# Tuning a nanobody against GDSL esterase/lipase EXL1

The target is GDSL esterase/lipase EXL1 from the PACMAD clade, possibly a single domain of it: MPPVGCVPSQRTLGGGLATRACEPKRNEVALLYNARAQELIAAFNNNNSDVLVVFLDIYSILDDLMERGEEYGFSETTRGCCGTGTIEVTGLCDSRFVSVCDDVSQHVFFDSYHPTERAYRIIVNDIFLNYGHVLFS

The starting nanobody, numbered sequentially along the chain: EVQLVESGGGLVQAGGSLRLSCAASGFTVDRYKTSWYRQAPGKQRVVVASIRLDGTTLQSNSVKGRFTISRDNAKNTVYLQMNSLKPEDTAVYYCARVNLRSVDIDMHWGQGTQVTVSS

A model of the two together, with the target as the first chain:
């Protein structure tokens, strides 16, 4: 489970339009879910030696893109590219009716929930670099 | 041209220590993530430690508390201090540059240095 309390729409509910602080209760739930999922996966793998289930830590990489965005070349990490970047969803993102940012590749999020293509590709690369050896061993 | 050259490997008794060096050229080590990988005979190459652009470090659970990655920006070099060595640490050790900004996989590897830990 990703840091759902930190997507742009949840930051609007948390810190608001200016502060952009995450909504803390949803992140607490995500962390608890991830901890329990890792325990269940470890138990399953211990009991089923012919199958390997891998827990992919998408929480950490998406959190890192938001907290350390400049290291990845992002300049906007808490607002989407579409409209105000605080409440909009893809279905409302038509450049004839709402503004779209000048450079989508500088945003972690395209709308108030969904990562941009660039952010998504960086997430996939991180998964490959950290878990690719398990898949090819 | 990007180059990474590992050195400092060798034969060491169990419980001993080694310090590996990764001398970099063609880039500055504080502009990229650098990772140490190891490859035991017949096994896949696995990450053991990483240092980020800001100097933040991570180690794999198998080496946590025993291996320390560090960086000297003036010498453009990354180090792996390996303590309390065990026979299972025997491997070829590689350093790699990782480009965090790239949307494609962009890694550069050194040639590797052999570490052999005898019991």
């Amino acid at each position: 489970m990703p840091p759902v309390g930190c997507v742009p729409s949840q930051r609007t509910l948390g810190g608001g339009l200016a502060t952009r602080a995450c909504e803390p209760k949803r992140n607490e739930v995500a962390l608890l879910y991830n901890a329990r999922a890792q325990e269940l996966i470890a138990a399953f793998n211990n009991n089923n030696s012919d199958v390997l289930v891998v827990f992919l830590d998408i929480y950490s990489i998406l959190d890192d893109l938001m907290e350390r965005g400049e290291e990845y070349g992002f300049s906007e990490t808490t607002r989407g590219c579409c409209g105000t970047g605080t409440i909009e969803v893809t279905g409302l993102c038509d450049s004839r009716f709402v503004s779209v940012c000048d450079d989508v590749s500088q945003h972690v999020f395209f709308d108030s929930y969904h990562p941009t293509e660039r952010a998504y590709r960086i997430i996939v690369n991180d998964i490959f670099l950290n878990y690719g050896h398990v898949l090819f061993s | 041209e990007v180059q990474l050259v590992e050195s400092g490997g060798g034969l060491v008794q169990a419980g001993g220590s080694l310090r590996l060096s990764c001398a970099a050229s063609g880039f500055t080590v504080d502009r990229y993530k650098t990772s140490w990988y190891r490859q035991a005979p017949g096994k896949q190459r696995v990450v053991v430690a990483s240092i980020r652009l800001d100097g933040t470090t991570l180690q794999s659970n198998s080496v946590k508390g025993r291996f320390t990655i560090s960086r000297d920006n003036a010498k453009n070099t990354v180090y792996l201090q390996m303590n309390s060595l065990k026979p299972e640490d025997t491997a070829v050790y590689y350093c790699a540059r990782v480009n965090l900004r790239s949307v494609d996989i962009d890694m550069h590897w050194g040639q590797g240095t052999q570490v052999t830990v005898s019991s």

All structures and binding outcomes here are computed predictions, and none has been measured in the lab.

## The CDR2 and CDR3 loops

Is changing the binder's Arg52 to Met, Leu53 to Arg and Ser102 to Leu an upgrade or a downgrade? A predicted downgrade. Arg52 starts with salt bridges to the target's Asp64 and Glu71, which uncharged methionine cannot make, while the other two residues only graze the target. The variant has no reliable placement, and the blame cannot be divided from this design alone.

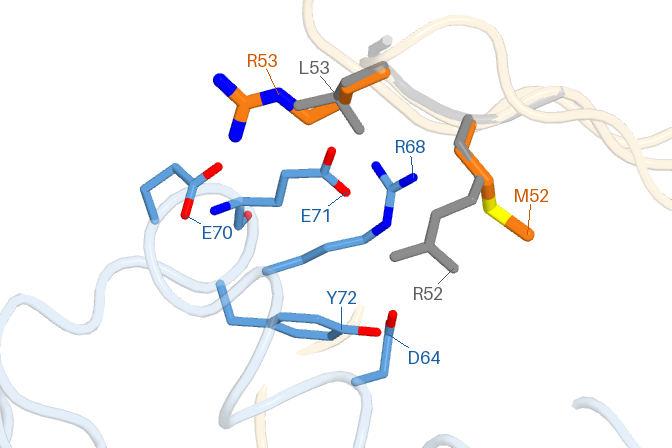
Arg52 to Met and Leu53 to Arg, overlaid on the earlier pose near target Asp64, Arg68 and Glu71, with old side chains gray, new ones orange and target residues blue. Throughout, dashed lines are the polar contacts of just the one model drawn; the text counts only contacts that most of the models share.

How does changing the starting binder's Thr56 to Ala, Arg101 to Tyr and Asp104 to Lys rate? Most likely harmful to predicted binding. The original side chains offer, respectively, hydrogen bonds to the target's Arg68 and Glu70 backbone and a salt bridge to its Arg121. Lysine beside Arg121 could be repelled, but that is only one candidate cause, and the new pose is uncertain.

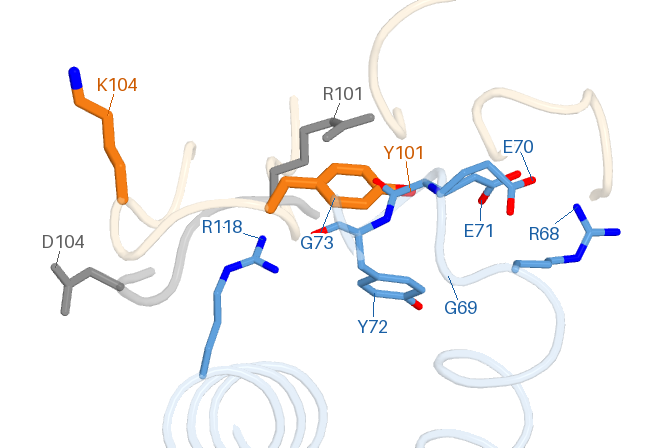
Arg101 to Tyr and Asp104 to Lys, overlaid on the earlier pose, with target Glu70, Tyr72 and Arg118.

Does changing the binder's Leu58 to Phe sacrifice binding strength? No, predicted strength is about the same. Neither side chain keeps a steady contact with the target, so the ring seems to have nothing to add in this pose. The starting sequence remains the best design so far.

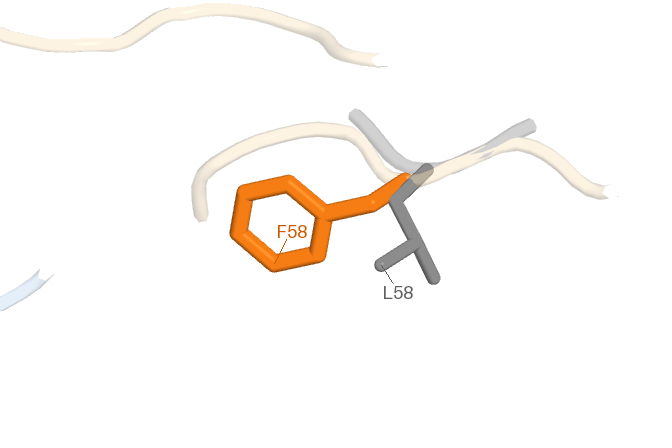
Leu58 to Phe, with no target residue near enough to draw.

## Around the target's Phe128 and Arg68

Is Ile105 to Gln in the binder a step up or down? A step down, as modelled. Isoleucine rests against the target's Asn125, Phe128 and Leu129, a largely greasy patch of helix. Polar glutamine probably suits that surface poorly, and the variant finds no convincing pose.

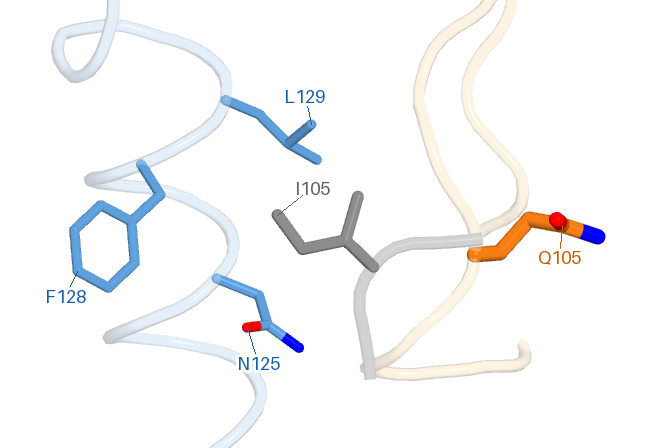
Ile105 to Gln beside target Asn125, Phe128 and Leu129.

How should we rate the binder's Thr56 to Val? Probably harmful, the prediction says. Threonine hydrogen-bonds to the target's Arg68, and valine has nearly the same shape with a methyl replacing the hydroxyl. The placement becomes uncertain, which suggests that this bond matters when nothing makes up for its loss.

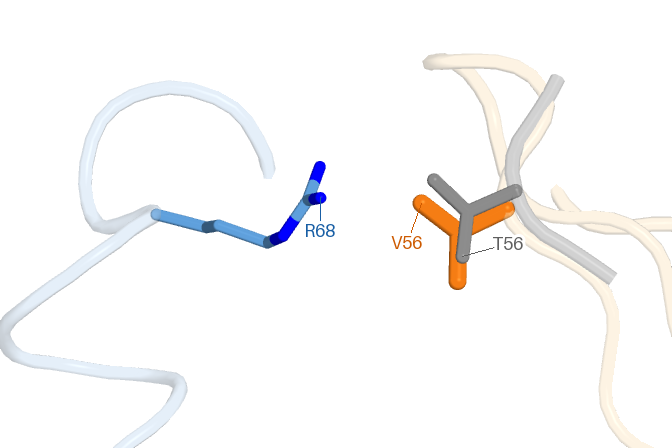
Thr56 to Val, overlaid on the earlier pose beside target Arg68.

Does the binder's Arg52 to Gly give up binding strength? Yes, predicted strength falls. Arginine pairs with the target's Asp64 and Glu71 and lies against its Arg68. Glycine removes all of this, leaving no dependable pose. Those contacts apparently outweigh the cost of having two arginines close together.

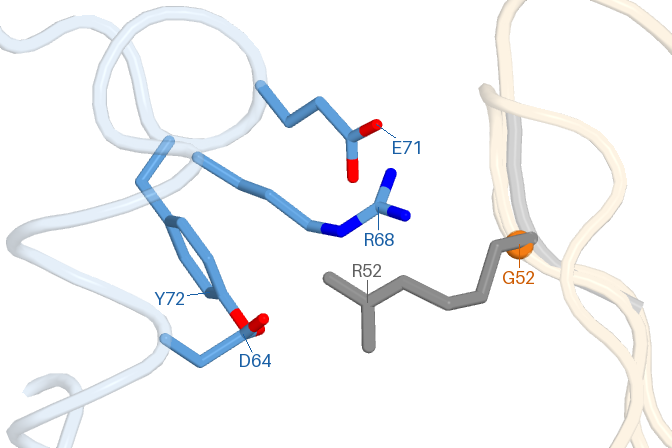
Arg52 to Gly, overlaid on the earlier pose near target Asp64, Arg68, Glu71 and Tyr72.

## Along CDR3

Is the binder's Asp104 to Gly an upgrade or a downgrade? A computed downgrade from the start, which is still the best design so far. Glycine cannot keep the salt bridge to the target's Arg121, and it may also loosen the loop. This design alone cannot tell us which effect leaves the pose unresolved.

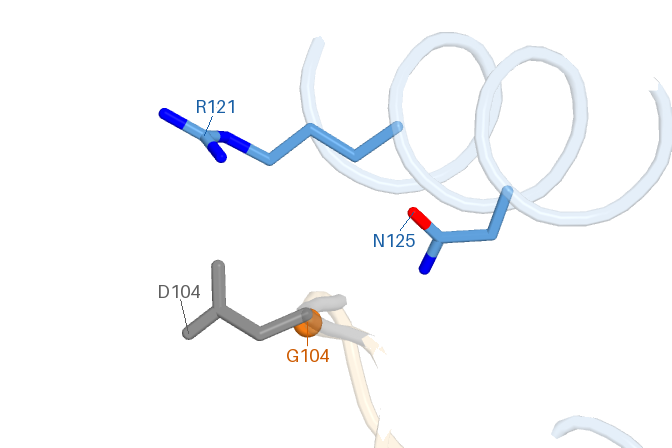
Asp104 to Gly beside target Arg121 and Asn125.

How does Met107 to Lys rate as a change to the binder? Most likely harmful to modelled binding. Methionine leans on the target's Leu129, whereas the lysine variant cannot be placed with confidence. Both side chains are long and flexible, so the likely problem is bringing a charge to a hydrophobic contact.

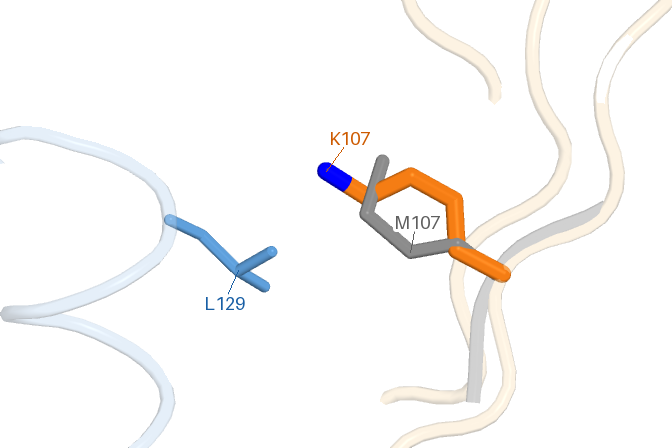
Met107 to Lys, overlaid on the earlier pose beside target Leu129.

Does the binder's Arg101 to Gly cost binding strength? Yes, it is predicted to. Arginine lies across the target's Tyr72 and Gly73 and hydrogen-bonds to the Glu70 backbone, while its own backbone bonds to target Arg118. Glycine could in principle keep that last bond, yet no clear pose emerges, suggesting that the side chain helps seat the loop.

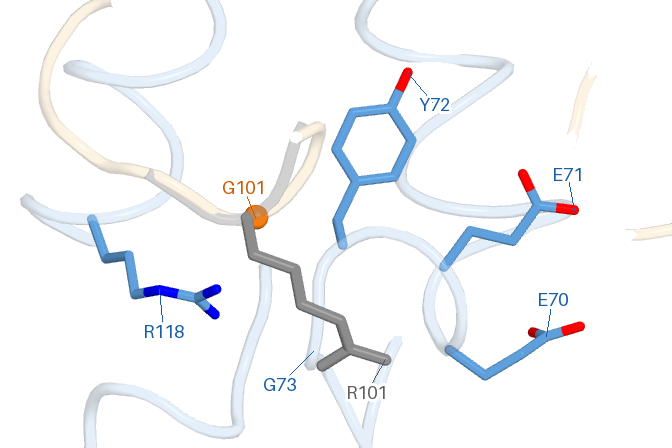
Arg101 to Gly among target Glu70, Tyr72, Gly73 and Arg118.

Is the binder better or worse off with Val103 to Arg? Worse off, by prediction. Valine nestles against the target's Arg118 and Arg121, with a backbone hydrogen bond to its Asn125. A third arginine plausibly brings crowding and repulsion, although there is no trustworthy pose to confirm it.

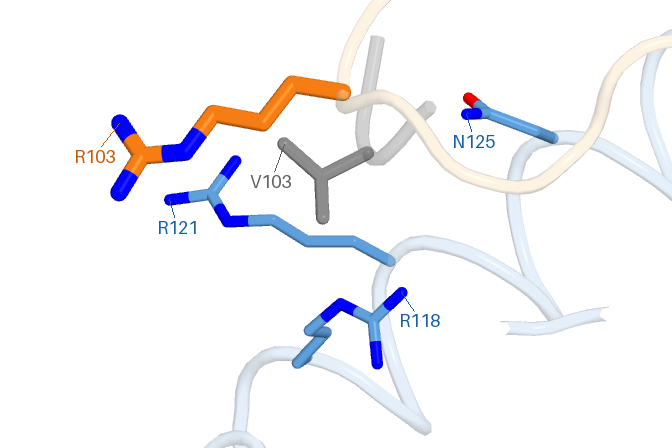
Val103 to Arg beside target Arg118, Arg121 and Asn125.

## Near the target's Glu71, Arg121 and Leu129

How does the binder's Leu53 to Arg rate on its own? Most likely harmful, according to the model. Leucine only brushes the target's Glu71, so arginine might seem well placed for a salt bridge. Instead the placement becomes unreliable, which the contacts do not explain.

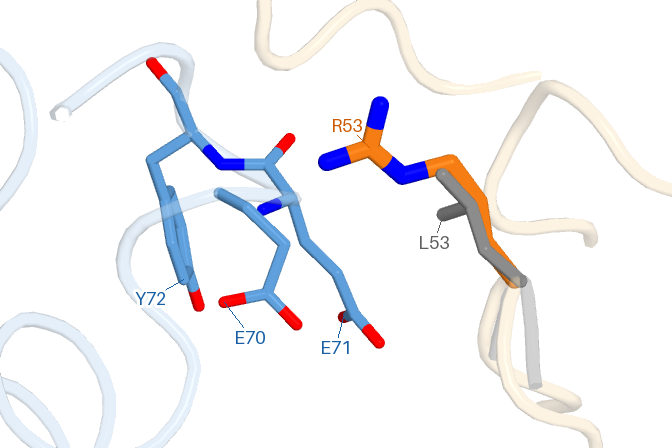
Leu53 to Arg, overlaid on the earlier pose near target Glu70, Glu71 and Tyr72.

Does the binder's Asp104 to Asn sacrifice binding strength? No, expected strength is roughly preserved. The salt bridge to the target's Arg121 gives way to glancing contact with its Arg121 and Asn125. The charge therefore looks dispensable, and glycine's trouble here more likely came from flexibility or the missing side chain. The substitution is not carried forward.

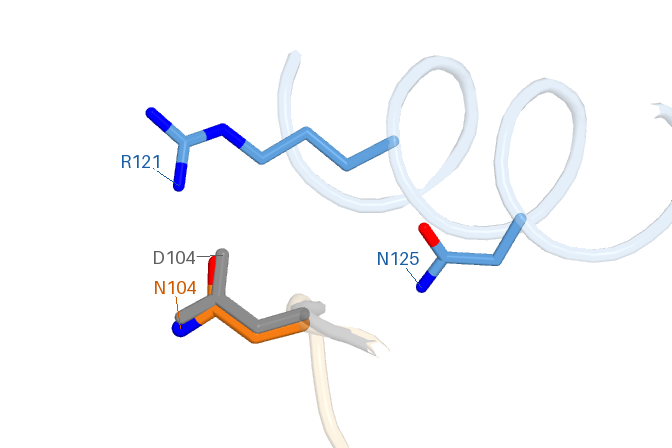
Asp104 to Asn beside target Arg121 and Asn125.

Is combining the binder's Leu53 to Asp, Arg101 to Tyr and Met107 to Phe an upgrade or a downgrade? A predicted downgrade. Aspartate could repel the target's Glu71, tyrosine may lose the bond to its Glu70 backbone, and phenylalanine may fit awkwardly on its Leu129. With no firm pose and three simultaneous substitutions, none can be singled out.

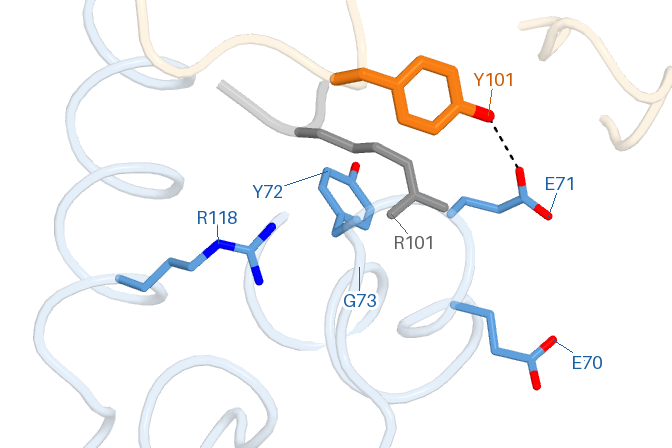
Arg101 to Tyr among target Glu70, Tyr72, Gly73 and Arg118.

How does combining the binder's Thr34 to Met, Leu58 to Phe and Met107 to Ile rate? Most likely beneficial to predicted binding, and all three are kept in the new best design so far. Positions 34 and 58 have no steady target contact before or after. Ile107 takes over methionine's contact with the target's Leu129, while the binder's Ile105 loses its own. The contacts offer no clear reason for the gain, and although Leu58 to Phe was neutral alone, no design isolates the other two.

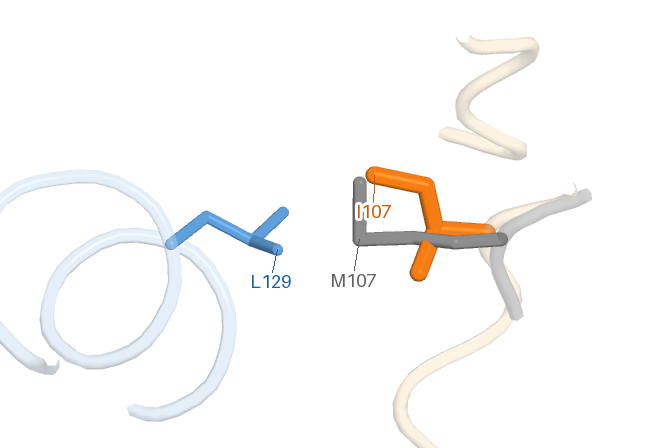
Met107 to Ile beside target Leu129.

## CDR2 and the target from Asp57 to Arg68

Does adding Thr56 to Trp to that binder sacrifice binding strength? No, predicted strength improves, making this the best design so far. Where threonine touched and hydrogen-bonded to the target's Arg68, tryptophan lies against its Asp57 and Ser60 and bonds to Asp57. Unlike valine, it offers both a broad surface and a hydrogen-bond donor, which may explain the difference, though valine was tried in the starting sequence.

The pose shifts too. The binder's Lys33 gains a salt bridge to target Asp126 and hydrogen bonds to that residue's backbone and to target Asn130. Binder Arg52 loses its salt bridge to target Asp64 but escapes the like charge of Arg68, and binder Gln44 leaves target His133. The benefit may come from this wider rearrangement.

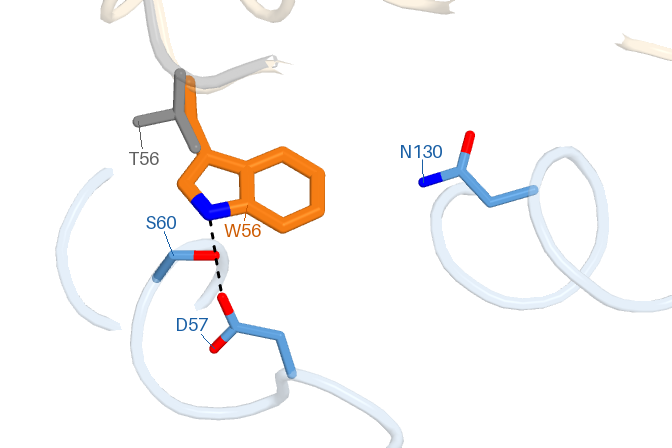
Thr56 to Trp, with the old binder overlaid on the new pose near target Asp57, Ser60 and Asn130.

With Trp56 in place, is the binder's Asp54 to Arg an upgrade or a downgrade? A predicted upgrade, and it is kept. In the starting pose Asp54 paired with the target's Arg68, but it now sits against the like-charged target Asp64. Arginine instead forms a salt bridge with the target's Asp63, lies along its Asp64, Glu67 and Arg68, and makes a backbone hydrogen bond to Asp64. Reversing the charge probably turns repulsion into attraction on this acidic helix.

Nearby, binder Arg31 gains contact with target Glu71, and binder Arg52 and Leu53 with target Asp64. Some hydrogen bonds from the binder's Lys33, Ser50 and Arg52 are lost in exchange.

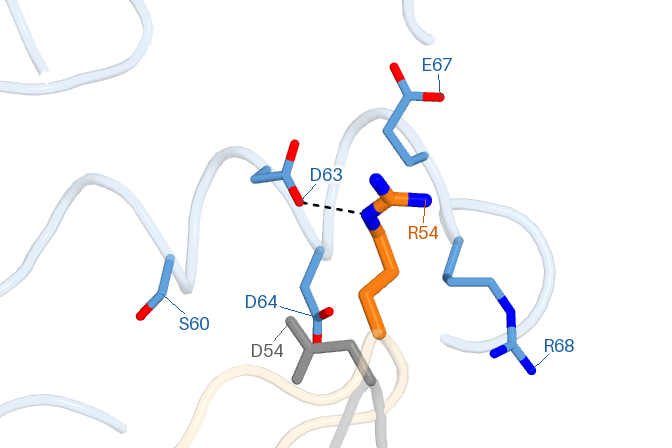
Asp54 to Arg among target Asp63, Asp64, Glu67 and Arg68.

## The whole interface

The best design overall carries Thr34 to Met, Asp54 to Arg, Thr56 to Trp, Leu58 to Phe and Met107 to Ile. Its predicted binding is far better than the start's, and its interface is modelled with confidence.

Its sequence is: EVQLVESGGGLVQAGGSLRLSCAASGFTVDRYKMSWYRQAPGKQRVVVASIRLRGWTFQSNSVKGRFTISRDNAKNTVYLQMNSLKPEDTAVYYCARVNLRSVDIDIHWGQGTQVTVSS

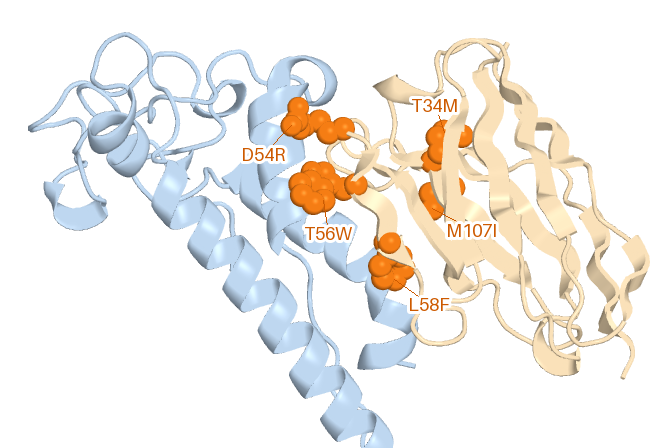
The final complex, with the target pale blue, the binder pale orange and side chains that differ from the start as orange spheres.

The predictions favor a binder that meets this target's acidic residues with positive charge: Arg54 at target Asp63, Arg31 at target Glu71, and Lys33 and Arg52 at target Asp126. They also favor a large ring that can hydrogen-bond at binder position 56, where tryptophan ends up against the target's Tyr59, Ser60 and Asp63.

Hydrophobic side chains supply much of the rest. Binder Leu53 and Leu100 touch target Tyr72, as does binder Arg101, while Ile105 rests on target Asn125 and Leu129, and Phe58 now reaches target Asn130 and Tyr131.

The cautions come from the starting pose. There, the predictions favor keeping positive charge away from binder positions 53, 103 and 107, and avoiding glycine at 52, 101 and 104, valine at 56 and a polar side chain such as glutamine at 105. Those preferences deserve another look whenever the pose moves, because a charge that suits one arrangement, as Asp54 seemed to, can face its own kind in the next.